Changes to a minibinder against a bacterial four helix bundle protein

The surface that the binder covers runs across several helices of the target, a bacterial four helix bundle protein, and takes in the loops beside them. It has a hydrophobic middle and a rim of polar and charged side chains. The binder, 64 residues long, lays two helices against it. All structures and binding outcomes here are computed predictions, and none is measured in an experiment.

Target sequence: MNNEVGMVKRDLPERTFEFARRVVKLCQVLDQTPGVSRTMANQLLRSGTSIGANVEEGQAGQSRADFVSKLSIACKEARETHYWLRLLSASEIVPEPRLAELLDEANQLIAILTAITKNTRKNSEK

Starting binder sequence: ELSPFEKFFKEQIEYFKELLKEASSPAGKDALETILNFFERQLARQEEQEEEDEEEEKKKKKKQ

The predicted pose of the binder on its target:
Amino acid sequence: MNNEVGMVKRDLPERTFEFARRVVKLCQVLDQTPGVSRTMANQLLRSGTSIGANVEEGQAGQSRADFVSKLSIACKEARETHYWLRLLSASEIVPEPRLAELLDEANQLIAILTAITKNTRKNSEK
Amino acid sequence: ELSPFEKFFKEQIEYFKELLKEASSPAGKDALETILNFFERQLARQEEQEEEDEEEEKKKKKKQ
Repeated sequence: MNNEVGMVKRDLPERTFEFARRVVKLCQVLDQTPGVSRTMANQLLRSGTSIGANVEEGQAGQSRADFVSKLSIACKEARETHYWLRLLSASEIVPEPRLAELLDEANQLIAILTAITKNTRKNSEK
Repeated sequence: ELSPFEKFFKEQIEYFKELLKEASSPAGKDALETILNFFERQLARQEEQEEEDEEEEKKKKKKQ
């Protein structure tokens, strides 16, 4: 409702879930066109929805190793998703302005997940 | 006493709080706050889970 205790910040699972919802909407549009468009939509859908799924698996993990493993997979999926979005734009299947917000968010998710996994690997070497 | 898992989350929180103090771009601050929120909630979940495990263990002792 309001943010009387300060700023209401999105948590990573909520952020990745919203990203996945937007990927689903894009894939629904792409699925209307058979052939390359639909085929690429299937790839984008899998990778784009797997980011949040792996974040939530990491959240449920009972060990540091499980947490790092799942977040590393989420990072890999975020990088793959960014690749498919770039390819859709470069192939002129989706105009770049329609993808701008998704591309930006995918980049931010990559940065977030990279920072999480890179730092957790550094500490495990102690 | 903190478990290794809880200690891990506390170390991540402290590290990213230091980075947030030095962040200058709005996108960078947003990313670091997202990371902090995530780790702080993970720590809280671990503390809550340990309390539930302790209560469950007490119930098992009362049963037998």

The binder's first helix lies along the target's G61 to R64, F67, A115, N119 and T120. Its second helix reaches the target's D11, L12, P13, R15, V55, Q59, F67, L71, I112 and I116. Each step makes one change to the template, meaning the best design so far, and is compared with it.

Step 1 is N37W. In the binder's second helix, N37 only grazes the target's loop residues R10 and D11. The variant's affinity is estimated to be close to the template's. W37 rests against D11, while the binder's F16 gains contact with target N119, F5 loses target G61, and Q12 loses target T120. A large ring probably has little to gain beside a charged loop. The template keeps N37.

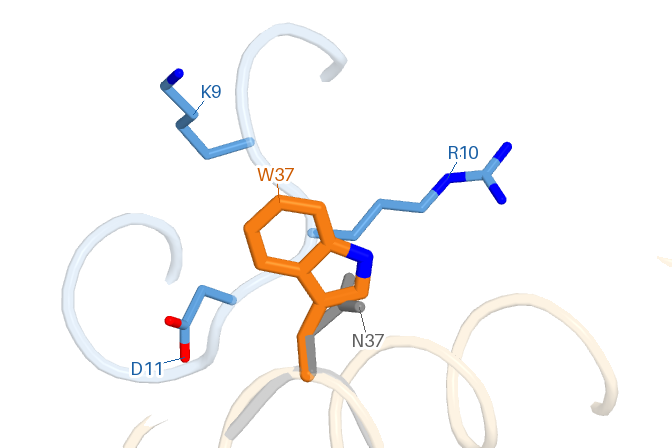
N37W beside target K9, R10 and D11, with the old side chain gray, the new one orange and the target's residues blue. Throughout, dashed lines are the polar contacts of just the one model drawn; the text counts only contacts that most of the models share.

Step 2 is R45I. Further along the second helix, R45 lies against the target's Q59. Predicted verdict for this variant: an equivalent binder. The shorter I45 scarcely reaches Q59, and the binder's N37 settles against target D11. The arginine's contact appears to contribute little, and the template stands.

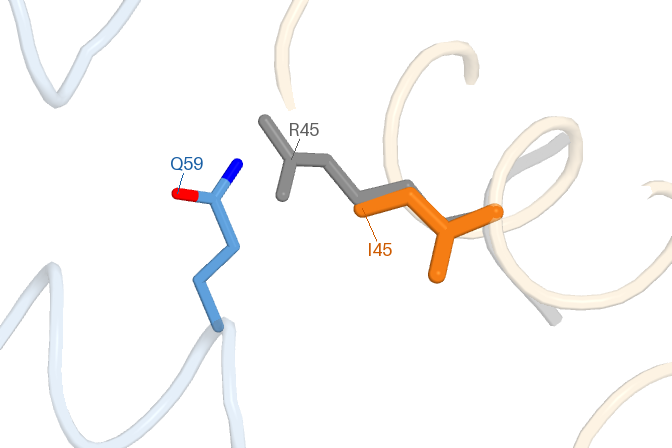
R45I with target Q59.

Step 3 is E11D. The binder's E11, in the first helix, brushes the target's N123 and K126. Upon this change, the complex is predicted to form about as readily. D11 of the binder has no lasting contact with the target, and F5 slips off target G61. Shortening an acid that was hardly engaged seems to cost little. The change is not kept.

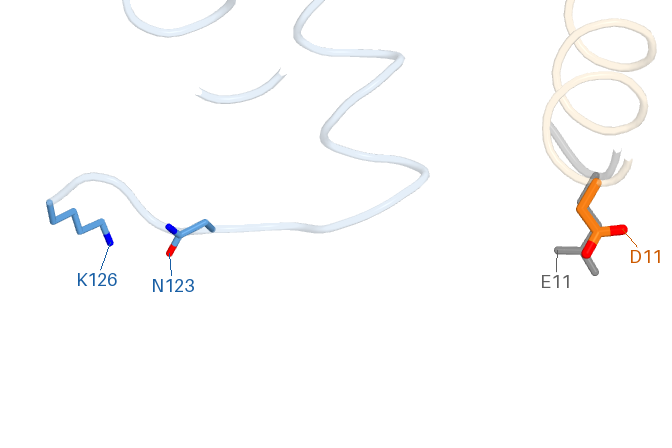
E11D with target N123 and K126.

Step 4 is A27R. A27, early in the binder's second helix, makes no consistent contact with the target. The variant's affinity is estimated to be higher than the template's. R27 forms a salt bridge with target D104 and hydrogen bonds with target Q108, one of them involving backbone. The binder's D30 also gains a hydrogen bond to Q108. The long, positive side chain likely helps by reaching polar partners that alanine cannot, extending the interface. A27R enters the template.

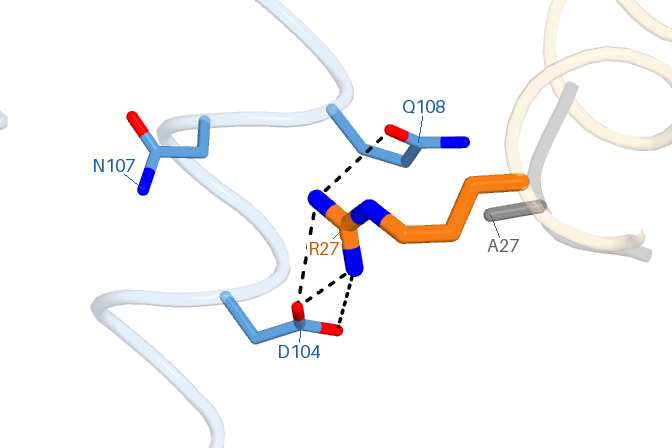
A27R with target D104, N107 and Q108.

Step 5 is F5Y. Near the start of the binder's first helix, F5 covers the target's G61, Q62, S63 and R64. The predicted verdict is an equivalent binder. Y5 still lies against Q62, S63 and R64, and makes a hydrogen bond to the backbone of G61. On an exposed loop, such a bond may do little more than replace one to water. The template is unchanged.

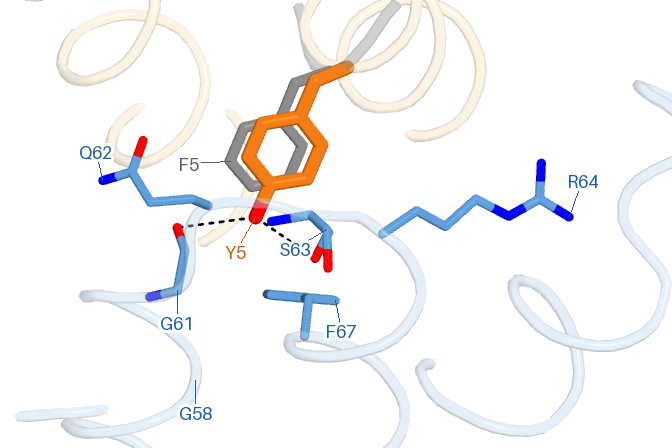
F5Y with target G61, Q62, S63, R64 and nearby residues.

Step 6 is F5S, which replaces the same ring over target G61 to R64 with a small polar side chain. Upon this change, the modelled complex forms about as readily. S5 makes no sustained contact, and the binder's F9 loses touch with target F67. The ring evidently brings little net benefit despite the surface it covers. The template keeps F5 at this step.

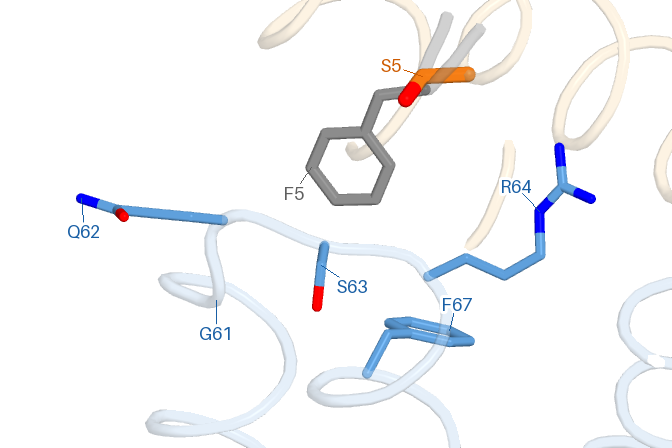
F5S with target G61, Q62, S63, R64 and F67.

Step 7 is R41H. In the template's second helix, R41 lies against target D11 and forms salt bridges with D11 and E14. The variant's estimated affinity is close to the template's. H41 has only glancing contact with target D11 and Q59. The lost salt bridges may be worth little because water competes for charges at the rim. R41 stays.

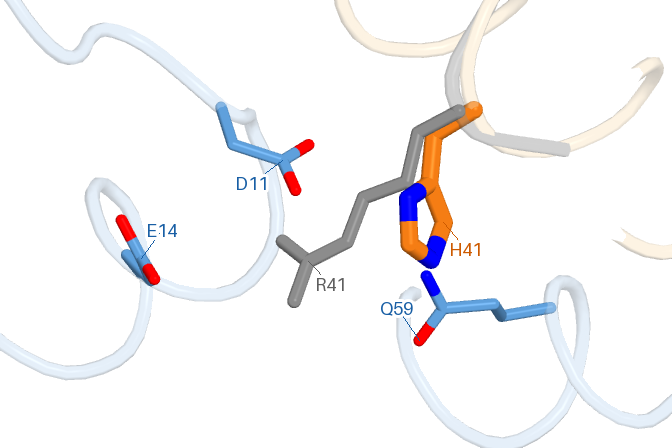
R41H with target D11, E14 and Q59.

Step 8 is I35E. The binder's I35, in the second helix, sits against the target's I112 and I116. Predicted verdict: a severely impaired binder. The variant cannot be placed on the target with confidence, so its contacts are unknown. A likely cause is that glutamate would have to give up water to sit among hydrocarbon side chains, which cannot offset its charge. The template retains I35.

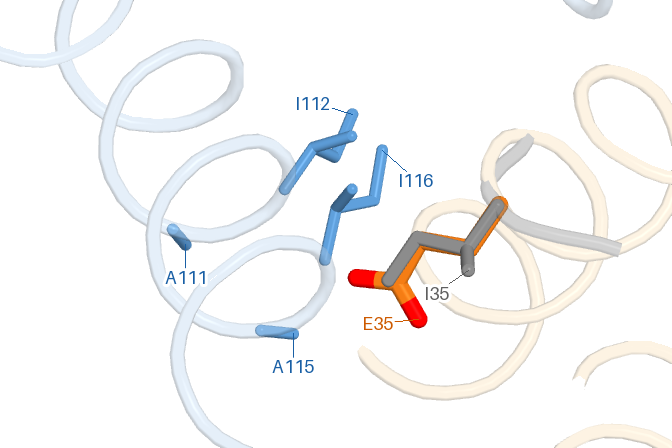
I35E with target A111, I112, A115 and I116.

Step 9 is F8V. From the binder's first helix, F8 touches the target's R64, F67 and T120. Upon this change, the complex is predicted to form far less readily. V8 reaches only R64, and added contact between binder Q12 and target N119 does not compensate. Valine is hydrophobic but probably too short to span the space between these target helices. The change is dropped.

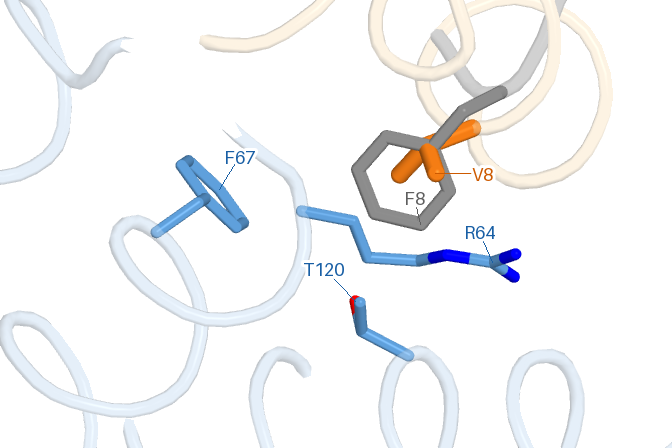
F8V with target R64, F67 and T120.

Step 10 is D30E. In the second helix, D30 forms a salt bridge with target R15 and a hydrogen bond with target Q108. The variant's affinity is estimated to be lower than the template's. E30 makes only faint contact with either, and the backbone hydrogen bond between binder R27 and Q108 disappears. The charge is the same, so the extra methylene probably carries the carboxylate out of position. D30 remains.

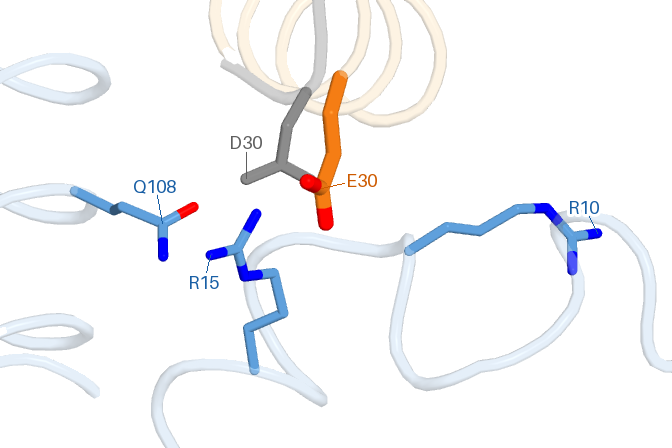
D30E with target R10, R15 and Q108.

Step 11 is F5L, again at the phenylalanine that covers target G61 to R64. The predicted verdict is an improved binder. L5 touches just Q62 and S63. The binder's F38 gains contact with target Q59, while Q42 loses its hydrogen bond to that residue's backbone. These contacts do not readily explain the gain. Since tyrosine and serine both match phenylalanine, leucine may offer a useful middle size or better support for the helix. F5L joins A27R in the template.

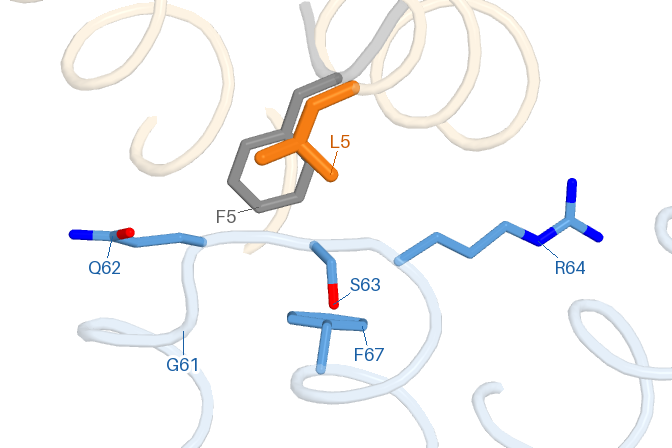
F5L with target G61, Q62, S63, R64 and F67.

Step 12 is F16S. The binder's F16, in the first helix, rests on the target's A115 and N119. Upon this change, the modelled complex forms less readily. S16 is out of regular contact with the target, and binder R45 leaves target Q59. Serine likely uncovers the small hydrophobic surface at A115, and may also weaken the packing between the binder's helices. The template keeps F16.

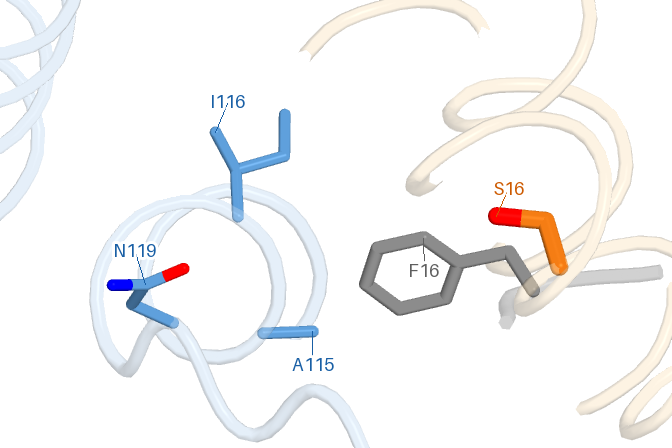
F16S with target A115, I116 and N119.

Step 13 is Y15F. The neighboring Y15 of the binder leans on the target's N119. The variant's affinity is estimated to be near the template's. F15 holds the same contact, though binder L5 loses target S63. The ring seems to suffice here without its hydroxyl. The change is not carried forward.

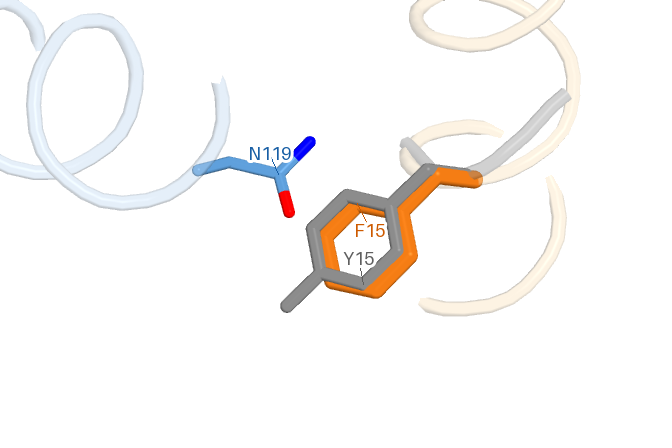
Y15F with target N119.

Step 14 is F8Y, at the binder ring that meets target R64, F67 and T120. Predicted verdict for this variant: an equivalent binder. Y8 preserves those contacts and adds a hydrogen bond to T120. Set beside the valine result, this suggests that the ring's size and reach are what count, and that a hydroxyl is accommodated without clear benefit. F8 stays.

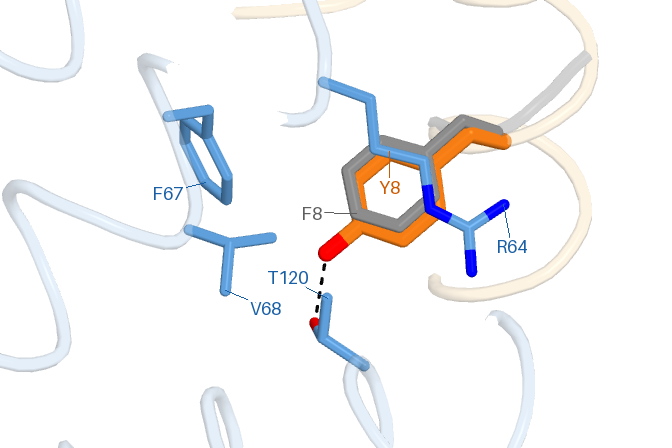
F8Y with target R64, F67, V68 and T120.

Step 15 is Q12M. In the first helix, the binder's Q12 makes a hydrogen bond to target N119. Upon this change, the complex is predicted to form about as readily. M12 merely skims target N119 and T120, and the binder's Y15 now forms a hydrogen bond to N119. One bond may substitute for the other, or neither may matter much. The template is unchanged.

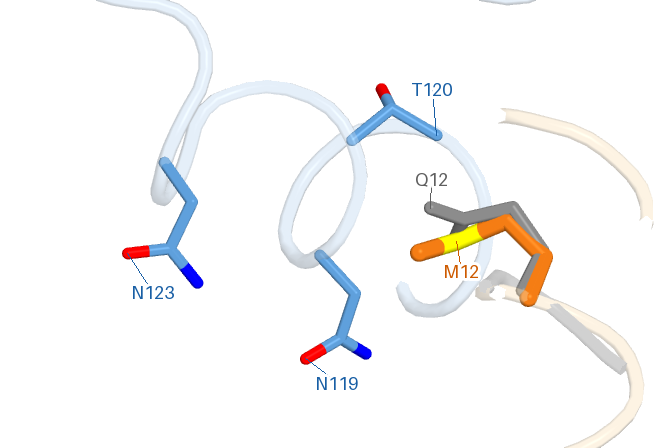
Q12M with target N119, T120 and N123.

Step 16 is F39N. From the binder's second helix, F39 presses against the target's F67 and I116. The variant's estimated affinity is lower than the template's. N39 holds no stable contact with the target, and binder R45 loses target Q59. A smaller, polar amide probably leaves a gap over this hydrophobic patch. The template keeps F39.

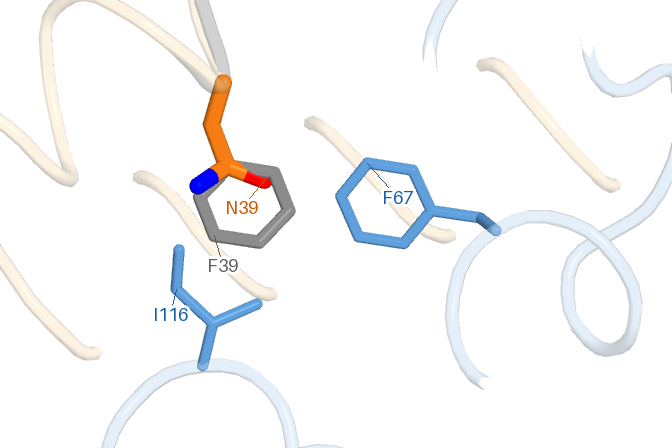
F39N with target F67 and I116.

The best design overall carries F5L and A27R. It is predicted to bind far better than the starting design, and its interface is modelled with confidence.

Final binder sequence: ELSPLEKFFKEQIEYFKELLKEASSPRGKDALETILNFFERQLARQEEQEEEDEEEEKKKKKKQ

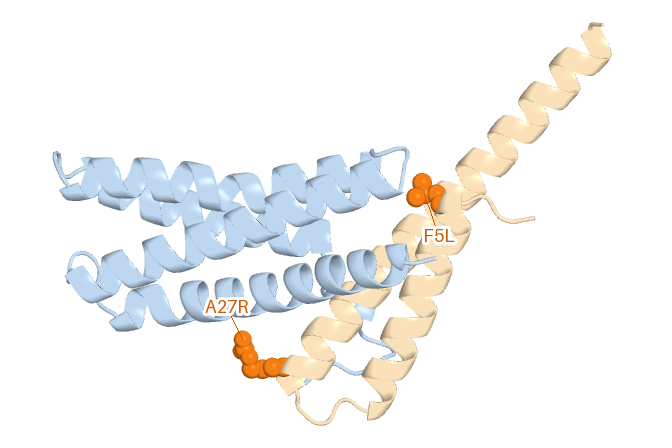
The whole final complex, with the target pale blue, the binder pale orange and the side chains changed by F5L and A27R as orange spheres.

The predictions favor, above all, a binder that covers the target's hydrophobic middle. Binder position 8 needs a large ring, phenylalanine or tyrosine, reaching target R64, F67 and T120. Position 35 suits a nonpolar side chain such as isoleucine against target I112 and I116. Phenylalanine is favored at 39, over target F67 and I116, and at 16, over target A115 and N119. The binder's T34 and F38 also cover this region near target L12, but no step tests them.

At the rim, the predictions favor arginine at binder position 27, facing target D104 and Q108, and aspartate at 30, between target R15 and Q108. Leucine is the best residue tried at position 5, beside the target's Q62 and S63. Binder positions 11, 12, 15, 37, 41 and 45 each tolerate the one change tried, so a contact at the rim is not in itself a sign of stronger predicted binding. The changes to avoid are a negative charge at 35, a short side chain at 8, smaller polar residues at 16 or 39, and a longer acid at 30.